An aspartate on a loop of the target sits within reach of all three CDRs, the binding loops of a nanobody. The target is an archaeal peptidase S24/S26A/S26B/S26C domain-containing protein, and the binder is a 120-residue nanobody.

Target sequence: MNPQRVQISGNSMWPTFPEGTLFTLETNPKEIKEHDLVLAIHPNSSDVKIVKRIQSINGEWVFVVGDNPDPLSSDDSHNFGPIHIDNILGICTPLME

Starting binder sequence: QVQLVESGGGLVQAGGSLRLSCAASGFTFSTRAFGWYRQAPGKQRELVAAIYGSDVKIYADFVEGRFTISRGNAKNTVYLQMNSLSVEDTAVYYCATSDGTSGDGAFAYWGQGTQVTVSS

Predicted structure:
Amino acid sequence: MNPQRVQISGNSMWPTFPEGTLFTLETNPKEIKEHDLVLAIHPNSSDVKIVKRIQSINGEWVFVVGDNPDPLSSDDSHNFGPIHIDNILGICTPLME
Amino acid sequence: QVQLVESGGGLVQAGGSLRLSCAASGFTFSTRAFGWYRQAPGKQRELVAAIYGSDVKIYADFVEGRFTISRGNAKNTVYLQMNSLSVEDTAVYYCATSDGTSGDGAFAYWGQGTQVTVSS
């Protein structure tokens, strides 16, 4: 498996992470927790991946949100509900450079 | 029918730049996942970069910020801008896309490839 970096587009994580922010990806994490930033598969299409923050975890279901306070800027669990943990591809850590 | 045609390869000196293009036809372009892969002689094909329907992008670690994947929806074309090239980047570069229905996002259709050769 090749190591990967993730780059976001759009404003859903603004102001925390502007468009173009790069992250390293930790795949197959042993644990995920509230406030983790994650790469996930959009529940409606495998061609669409999203980067969102975990707001809450309830059993195997994860509620993910964008950091942007404008609800129109983020297609997240407010729109599609919680996602199954199997759709979480890894934990994103911002590159500190 | 799905078709992917790469162009933009060639011979370039180390430190130089190239822009690869992948012209796509035969499917709905704007939400489709695309990838650039490369294969050097005697090596396995490896992911260079991918772009998803949300324009989230994934890069292999060896890219180190030197390459940028993008899409031009008006021209049904995916690009790979390659800067600061080194000899280790010498390979055939392939464009790939999903079948539009796969649950795992696997790349099912591939172009013919374009050769990139970096001289020192």

Numbering runs sequentially along each chain and follows no antibody scheme. That aspartate is Asp47, and it meets the starting binder's Ala33, Tyr52, Gly53 and Ser98. Binder residues Lys57, Tyr59 and Asp61 also pair backbone to backbone with target Gln7, Arg5 and Pro3. All structures and binding changes here come from a computational model, and none is measured.

## Design 1: A33M and G53R

Are A33M in CDR1 and G53R in CDR2 likely to reinforce the interaction?

Prediction: No, they likely undermine it severely. In the starting binder, Ala33 rests against target Asp47 and Gly53 hydrogen-bonds to its backbone. With both enlarged, the model finds no reliable docking. Crowding is plausible, but the pair cannot tell us which edit matters. The start remains the current lead.

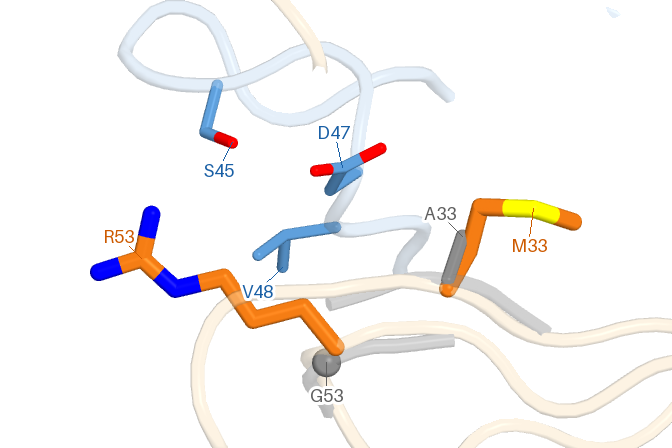
A33M and G53R on the earlier pose near target Ser45, Asp47 and Val48, with old side chains gray, new ones orange and target residues blue. The close-ups each come from a single predicted structure, whose polar contacts are dashed; the text goes by what most predictions agree on, which may be fewer bonds.

## Design 2: G103R

Where does G103R, in CDR3, land relative to the current lead?

Prediction: Above it. Gly103 only grazes target Ser46, whereas Arg103 hydrogen-bonds to it through the binder's backbone. Replacing a flexible glycine may steady the loop in a suitable shape. G103R is carried forward.

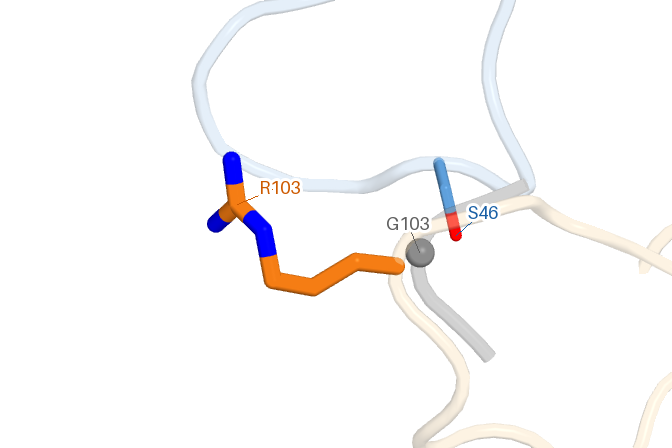
G103R beside target Ser46.

## Design 3: Y52E and I58Q

Should the CDR2 pair Y52E and I58Q be avoided?

Prediction: Yes, modelled binding drops sharply. Tyr52 lies against target Asp47, Val48 and Lys49, and Ile58 against target Gln4. The variant cannot be placed with confidence. Both edits trade packing surface for polar groups, and glutamate may also repel Asp47.

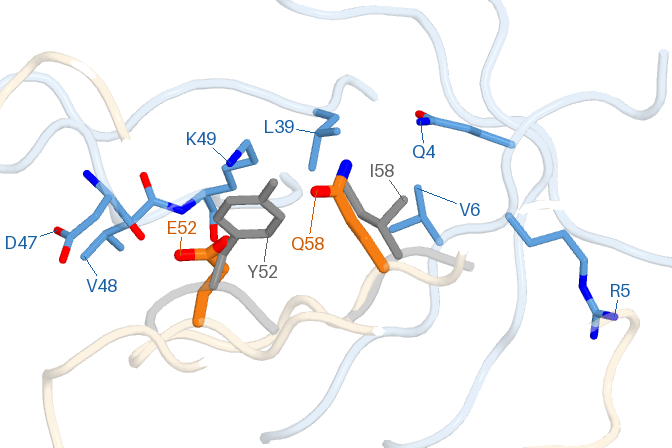
Y52E and I58Q with target Gln4, Arg5, Val6, Leu39 and Asp47 to Lys49.

## Design 4: I58L and G100R

With I58L in CDR2 and G100R in CDR3, does binding match, exceed or fall short of the current lead's?

Prediction: It falls far short. Before the edits, Ile58 contacts target Gln4 and Gly100 brushes target Asp47; afterwards, no dependable complex emerges. Leucine branches differently and arginine adds bulk, so either could spoil the fit.

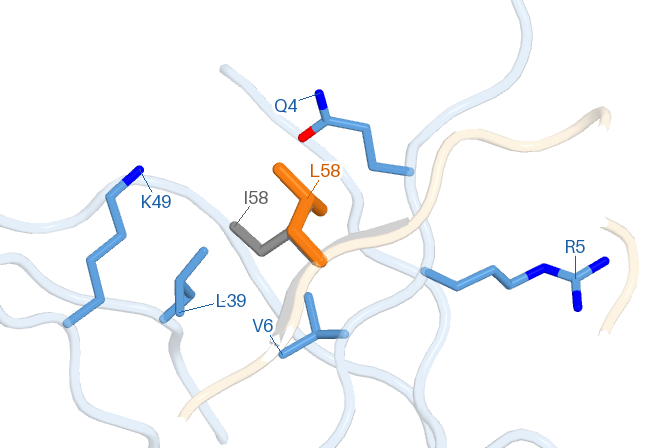
I58L on the earlier pose, near target Gln4, Arg5, Val6, Leu39 and Lys49.

## Design 5: G53F

Say we put G53F into CDR2. Gain, loss or no real change in binding?

Prediction: A large loss. Gly53 pairs its backbone with that of target Asp47, while the phenylalanine variant has no convincing placement. Such a close approach probably leaves little room for a ring.

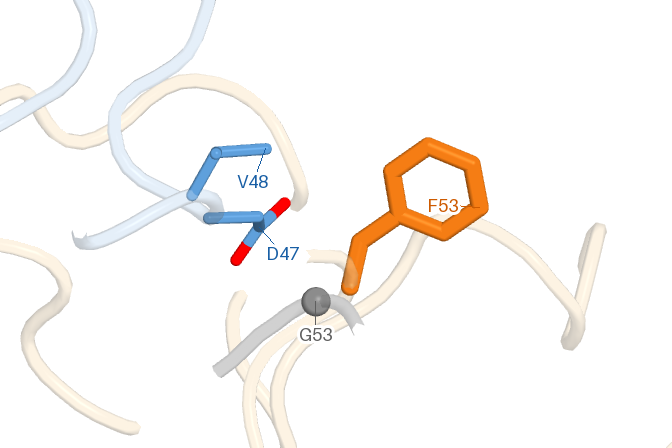
G53F beside target Asp47 and Val48.

## Design 6: G53R

Is G53R alone likely to reinforce the interaction?

Prediction: No, it likely weakens it greatly. Arginine could in principle form a salt bridge with target Asp47, yet the backbone contact of Gly53 gives way to an uncertain docking, even without A33M. Since arginine and phenylalanine fare alike, glycine's small size or backbone freedom seems to be what counts.

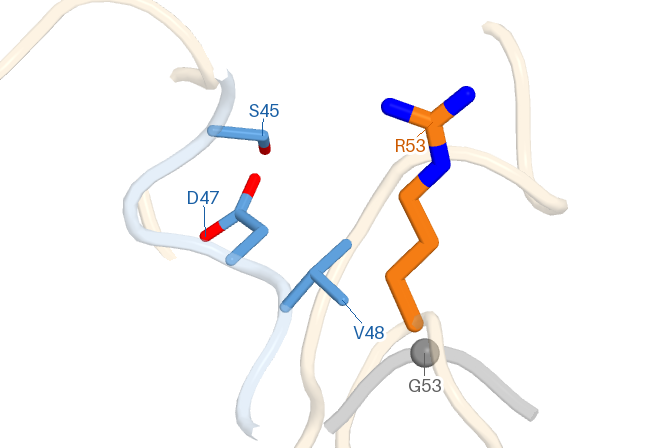
G53R on the earlier pose, near target Ser45, Asp47 and Val48.

## Design 7: R32N and K57P

Where does a design with R32N in CDR1 and K57P in CDR2 land against the current lead?

Prediction: Far below it. Arg32 only skims target Asp47, but Lys57 pairs backbones with target Gln7. The edited binder finds no clear seat. Proline lacks the amide hydrogen used in strand pairing, which makes it a suspect, although its effect is not isolated.

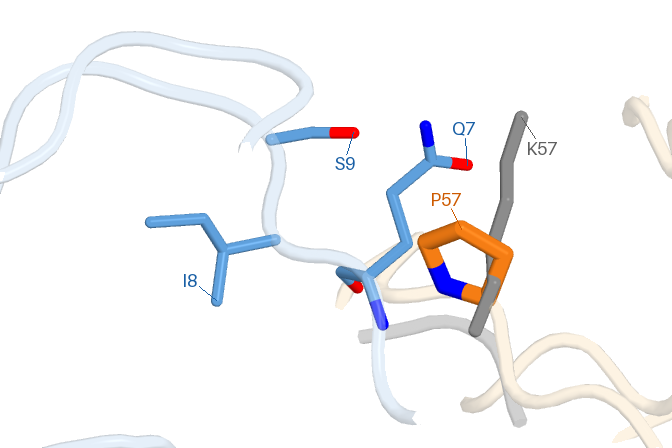
K57P on the earlier pose, beside target Gln7, Ile8 and Ser9.

## Design 8: T31N and S102R

Should T31N in CDR1 with S102R in CDR3 be avoided?

Prediction: Not necessarily; the pair is about neutral. Asn31 keeps threonine's faint contact with target Asp47 and Val48. Arg102 keeps serine's hydrogen bond to target Ser46, presumably because it comes from the binder's backbone. Neither edit is carried forward.

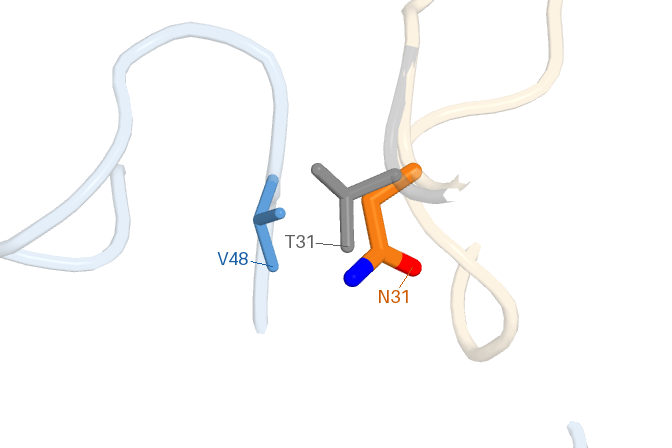
T31N beside target Val48.

## Design 9: Y52I

Does Y52I in CDR2 retain, exceed or fall short of the current lead's binding?

Prediction: It falls well short. Tyrosine spans target Asp47, Val48 and Lys49, and with isoleucine the model cannot settle on a complex. Hydrophobicity alone seems insufficient, perhaps because a short, branched side chain cannot cover what a flat ring does.

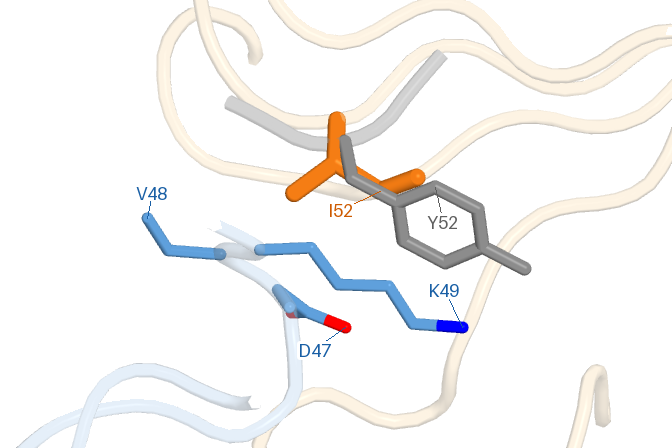
Y52I on the earlier pose, near target Asp47, Val48 and Lys49.

## Design 10: S98E

Suppose CDR3 receives S98E. Gain, loss or no real change?

Prediction: A heavy loss. The small Ser98 hydrogen-bonds to target Asp47, whereas the glutamate variant lacks a trustworthy docking. A longer side chain may not fit, and it would bring two negative charges together.

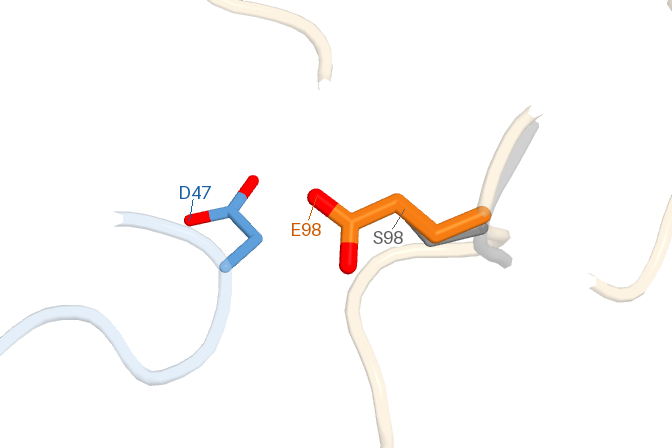
S98E beside target Asp47.

## Design 11: F34L

Is F34L in CDR1 likely to reinforce the interaction?

Prediction: Yes, it is likely reinforced. Neither phenylalanine nor leucine makes steady contact with the target, but backbone hydrogen bonds appear elsewhere, joining binder Tyr52 to target Lys49 and binder Gly105 to target Ser46. This position usually faces a nanobody's core, so repacking may shift the loops. F34L joins G103R in the current lead.

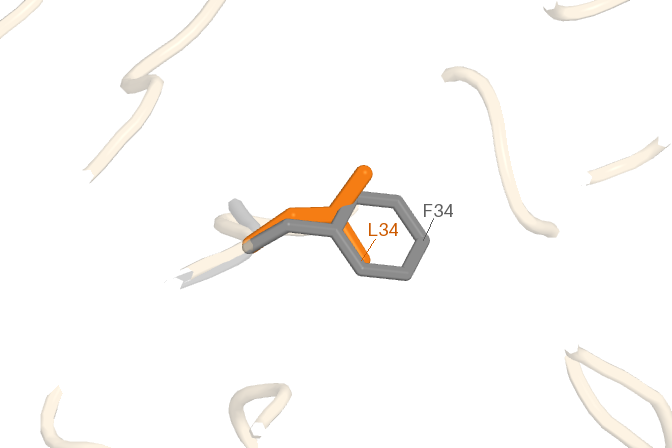
F34L, with no target residue close enough to draw.

## Design 12: T28D and D55S

Where do T28D in CDR1 and D55S in CDR2 place the binder relative to the current lead?

Prediction: Above it. Position 28 has no lasting target contact before or after, and Ser55 keeps the backbone pairing that Asp55 makes with target Ser9. The contacts do not explain the gain, and neither edit can claim it alone. Both are carried forward.

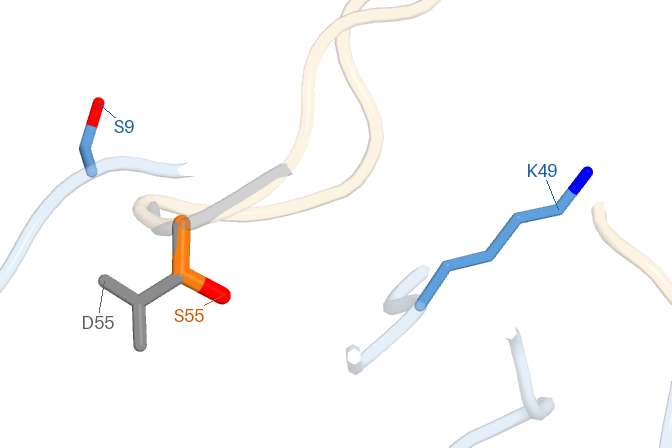
D55S with target Ser9 and Lys49.

## Design 13: Y52L

Should Y52L in CDR2 be avoided?

Prediction: Yes, expected binding falls steeply. Tyr52 now presses against target Val48 and Lys49 and bonds to the backbone of Lys49. Leucine yields no reliable arrangement, suggesting that it replaces the ring no better than isoleucine does.

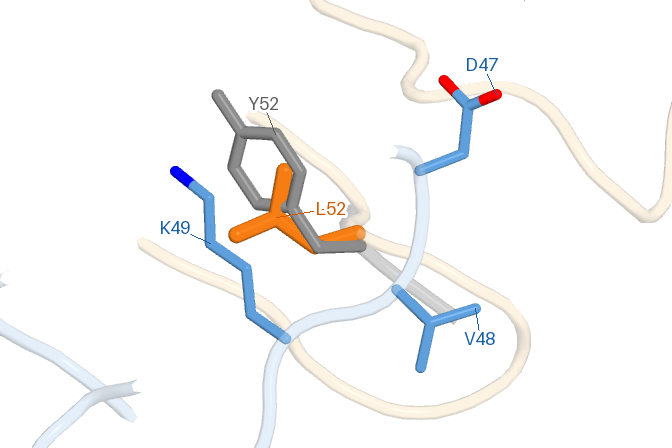
Y52L on the earlier pose, near target Asp47, Val48 and Lys49.

## Design 14: S98M

Does S98M in CDR3 retain, exceed or fall short of the current lead's binding?

Prediction: It falls short by a wide margin. Methionine has no hydroxyl to replace serine's bond to target Asp47, and the binder's placement becomes uncertain. Because methionine is neutral, charge repulsion cannot explain both edits at this position; excess length or a lost hydrogen bond could.

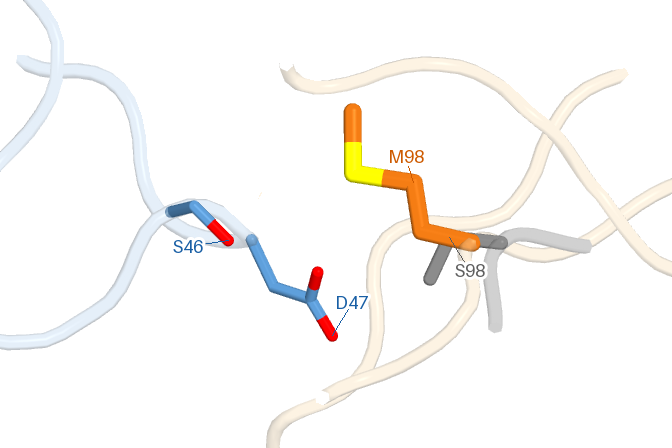
S98M with target Ser46 and Asp47.

## Design 15: Y52M

Say we build Y52M into CDR2. Gain, loss or no real change?

Prediction: A large loss. Met52 keeps both the backbone bond and the packing with target Lys49, but loses tyrosine's contact with target Val48. Elsewhere, binder Ser54 gains a hydrogen bond to target Ser9, while binder Gly105 loses its bond to target Ser46. A flexible chain apparently does only part of the ring's job.

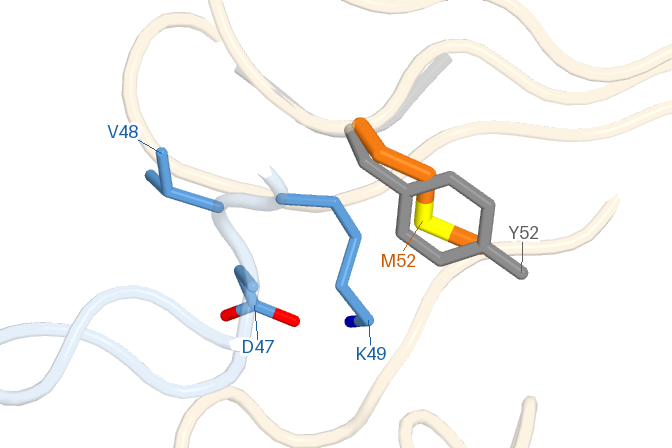
Y52M with target Asp47, Val48 and Lys49.

## Design 16: Y52K and D104S

Are Y52K in CDR2 and D104S in CDR3 likely to reinforce the interaction?

Prediction: No, they likely undermine it badly. In the current lead, Tyr52 covers target Val48 and Lys49, and Asp104 leans on target Ile41. No credible docking survives the edits. Lysine would put positive charge near Lys49 and serine would offer Ile41 less surface, but their effects cannot be separated.

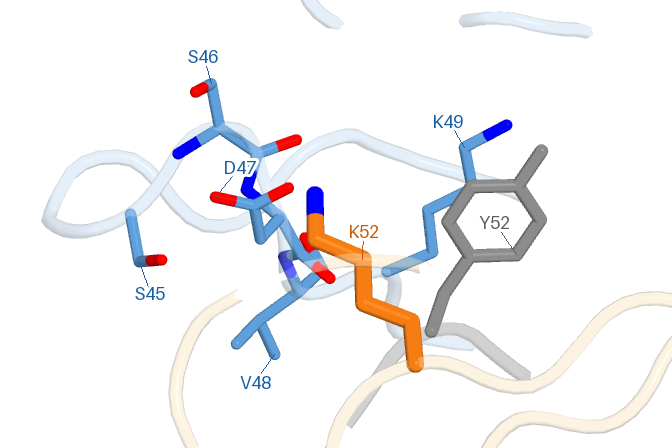
Y52K on the earlier pose, near target Ser45 through Lys49.

## Design 17: Y52Q and G105H

Where does Y52Q in CDR2 with G105H in CDR3 land against the current lead?

Prediction: Far below it. Tyr52 and Gly105 bond to the backbones of target Lys49 and Ser46, on either side of Asp47. With both replaced, the binder's position is unresolved. Losing the ring, crowding the glycine site or both could be responsible.

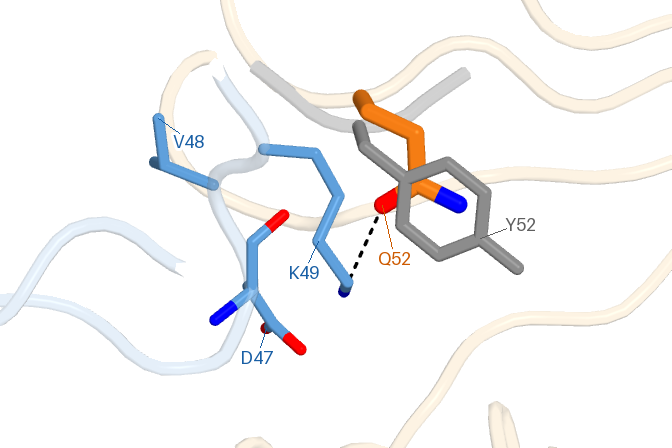
Y52Q with target Asp47, Val48 and Lys49.

## Design 18: V56I

Should V56I in CDR2 be avoided?

Prediction: Yes, computed binding drops, though less drastically than in the earlier losses. Val56 contacts target Lys49 and Ile50, and isoleucine also reaches target Val6, Ile8 and Val51. Binder Gly53 and Ser54 gain backbone bonds to target Asp47 and Ser9, but binder Tyr52 loses its bond to Lys49. The extra carbon may nudge CDR2 out of position, so more contacts need not mean a better fit.

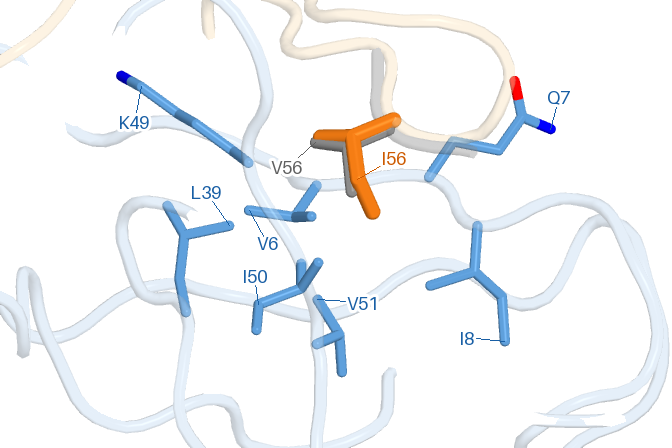
V56I among target Val6 to Ile8, Leu39 and Lys49 to Val51.

## Design 19: R32D and G53Y

With R32D in CDR1 and G53Y in CDR2, does binding match, exceed or fall short of the current lead's?

Prediction: It falls far short. Arg32 lightly contacts target Asp47, and Gly53 now only grazes Asp47 and Val48, yet the variant has no secure placement. That agrees with the other bulky replacements of Gly53, although a new negative charge near Asp47 may contribute.

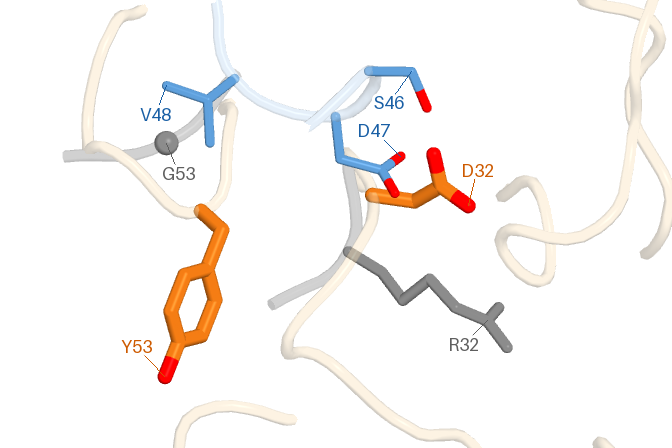
R32D and G53Y on the earlier pose, near target Ser46, Asp47 and Val48.

## What the target wants

The best of the series is design 12, carrying T28D, F34L, D55S and G103R. It ranks far above the start in the predictions, and its interface is modelled with moderate confidence.

Final binder sequence: QVQLVESGGGLVQAGGSLRLSCAASGFDFSTRALGWYRQAPGKQRELVAAIYGSSVKIYADFVEGRFTISRGNAKNTVYLQMNSLSVEDTAVYYCATSDGTSRDGAFAYWGQGTQVTVSS

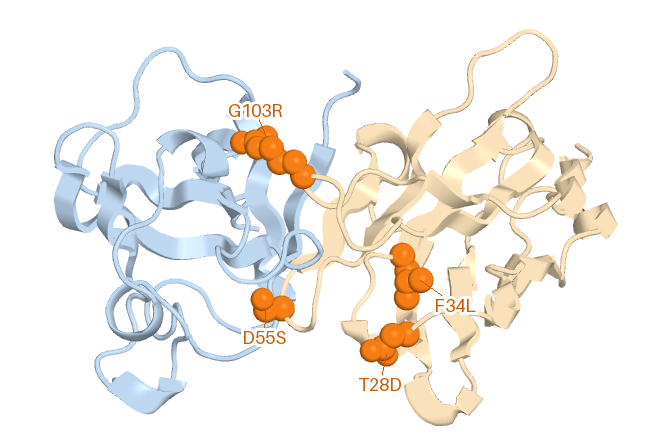
The whole final complex, with the target pale blue, the binder pale orange and side chains that differ from the start as orange spheres.

The predictions favor a binder that grips this target largely through its backbone. Binder Ser55, Lys57, Tyr59 and Asp61 pair with target Ser9, Gln7, Arg5 and Pro3, so proline is a risk along this stretch. Binder side chains add support: Asp61 forms a salt bridge with target Arg5, Glu46 hydrogen-bonds to target Asn2, and Ile58 rests on target Gln4. At binder position 56, valine is preferred to isoleucine.

Around target Asp47, the predictions favor small binder residues: glycine at 53, hydrogen-bonding serine at 98 and probably alanine at 33, which is never edited alone. Tyrosine at binder position 52 covers target Val48 and Lys49 and outranks every replacement tried, though none of those is aromatic. In CDR3, the backbones of Ser102 and Gly105 hold target Ser46, while Asp104 meets target Ile41.

The favored edits, Leu34, Arg103 and the pair Asp28 and Ser55, lie away from the target or engage it through the binder's backbone. What the predictions argue against is removing the ring at 52, adding bulk at 53 or 98, and possibly placing negative charge beside the target's Asp47.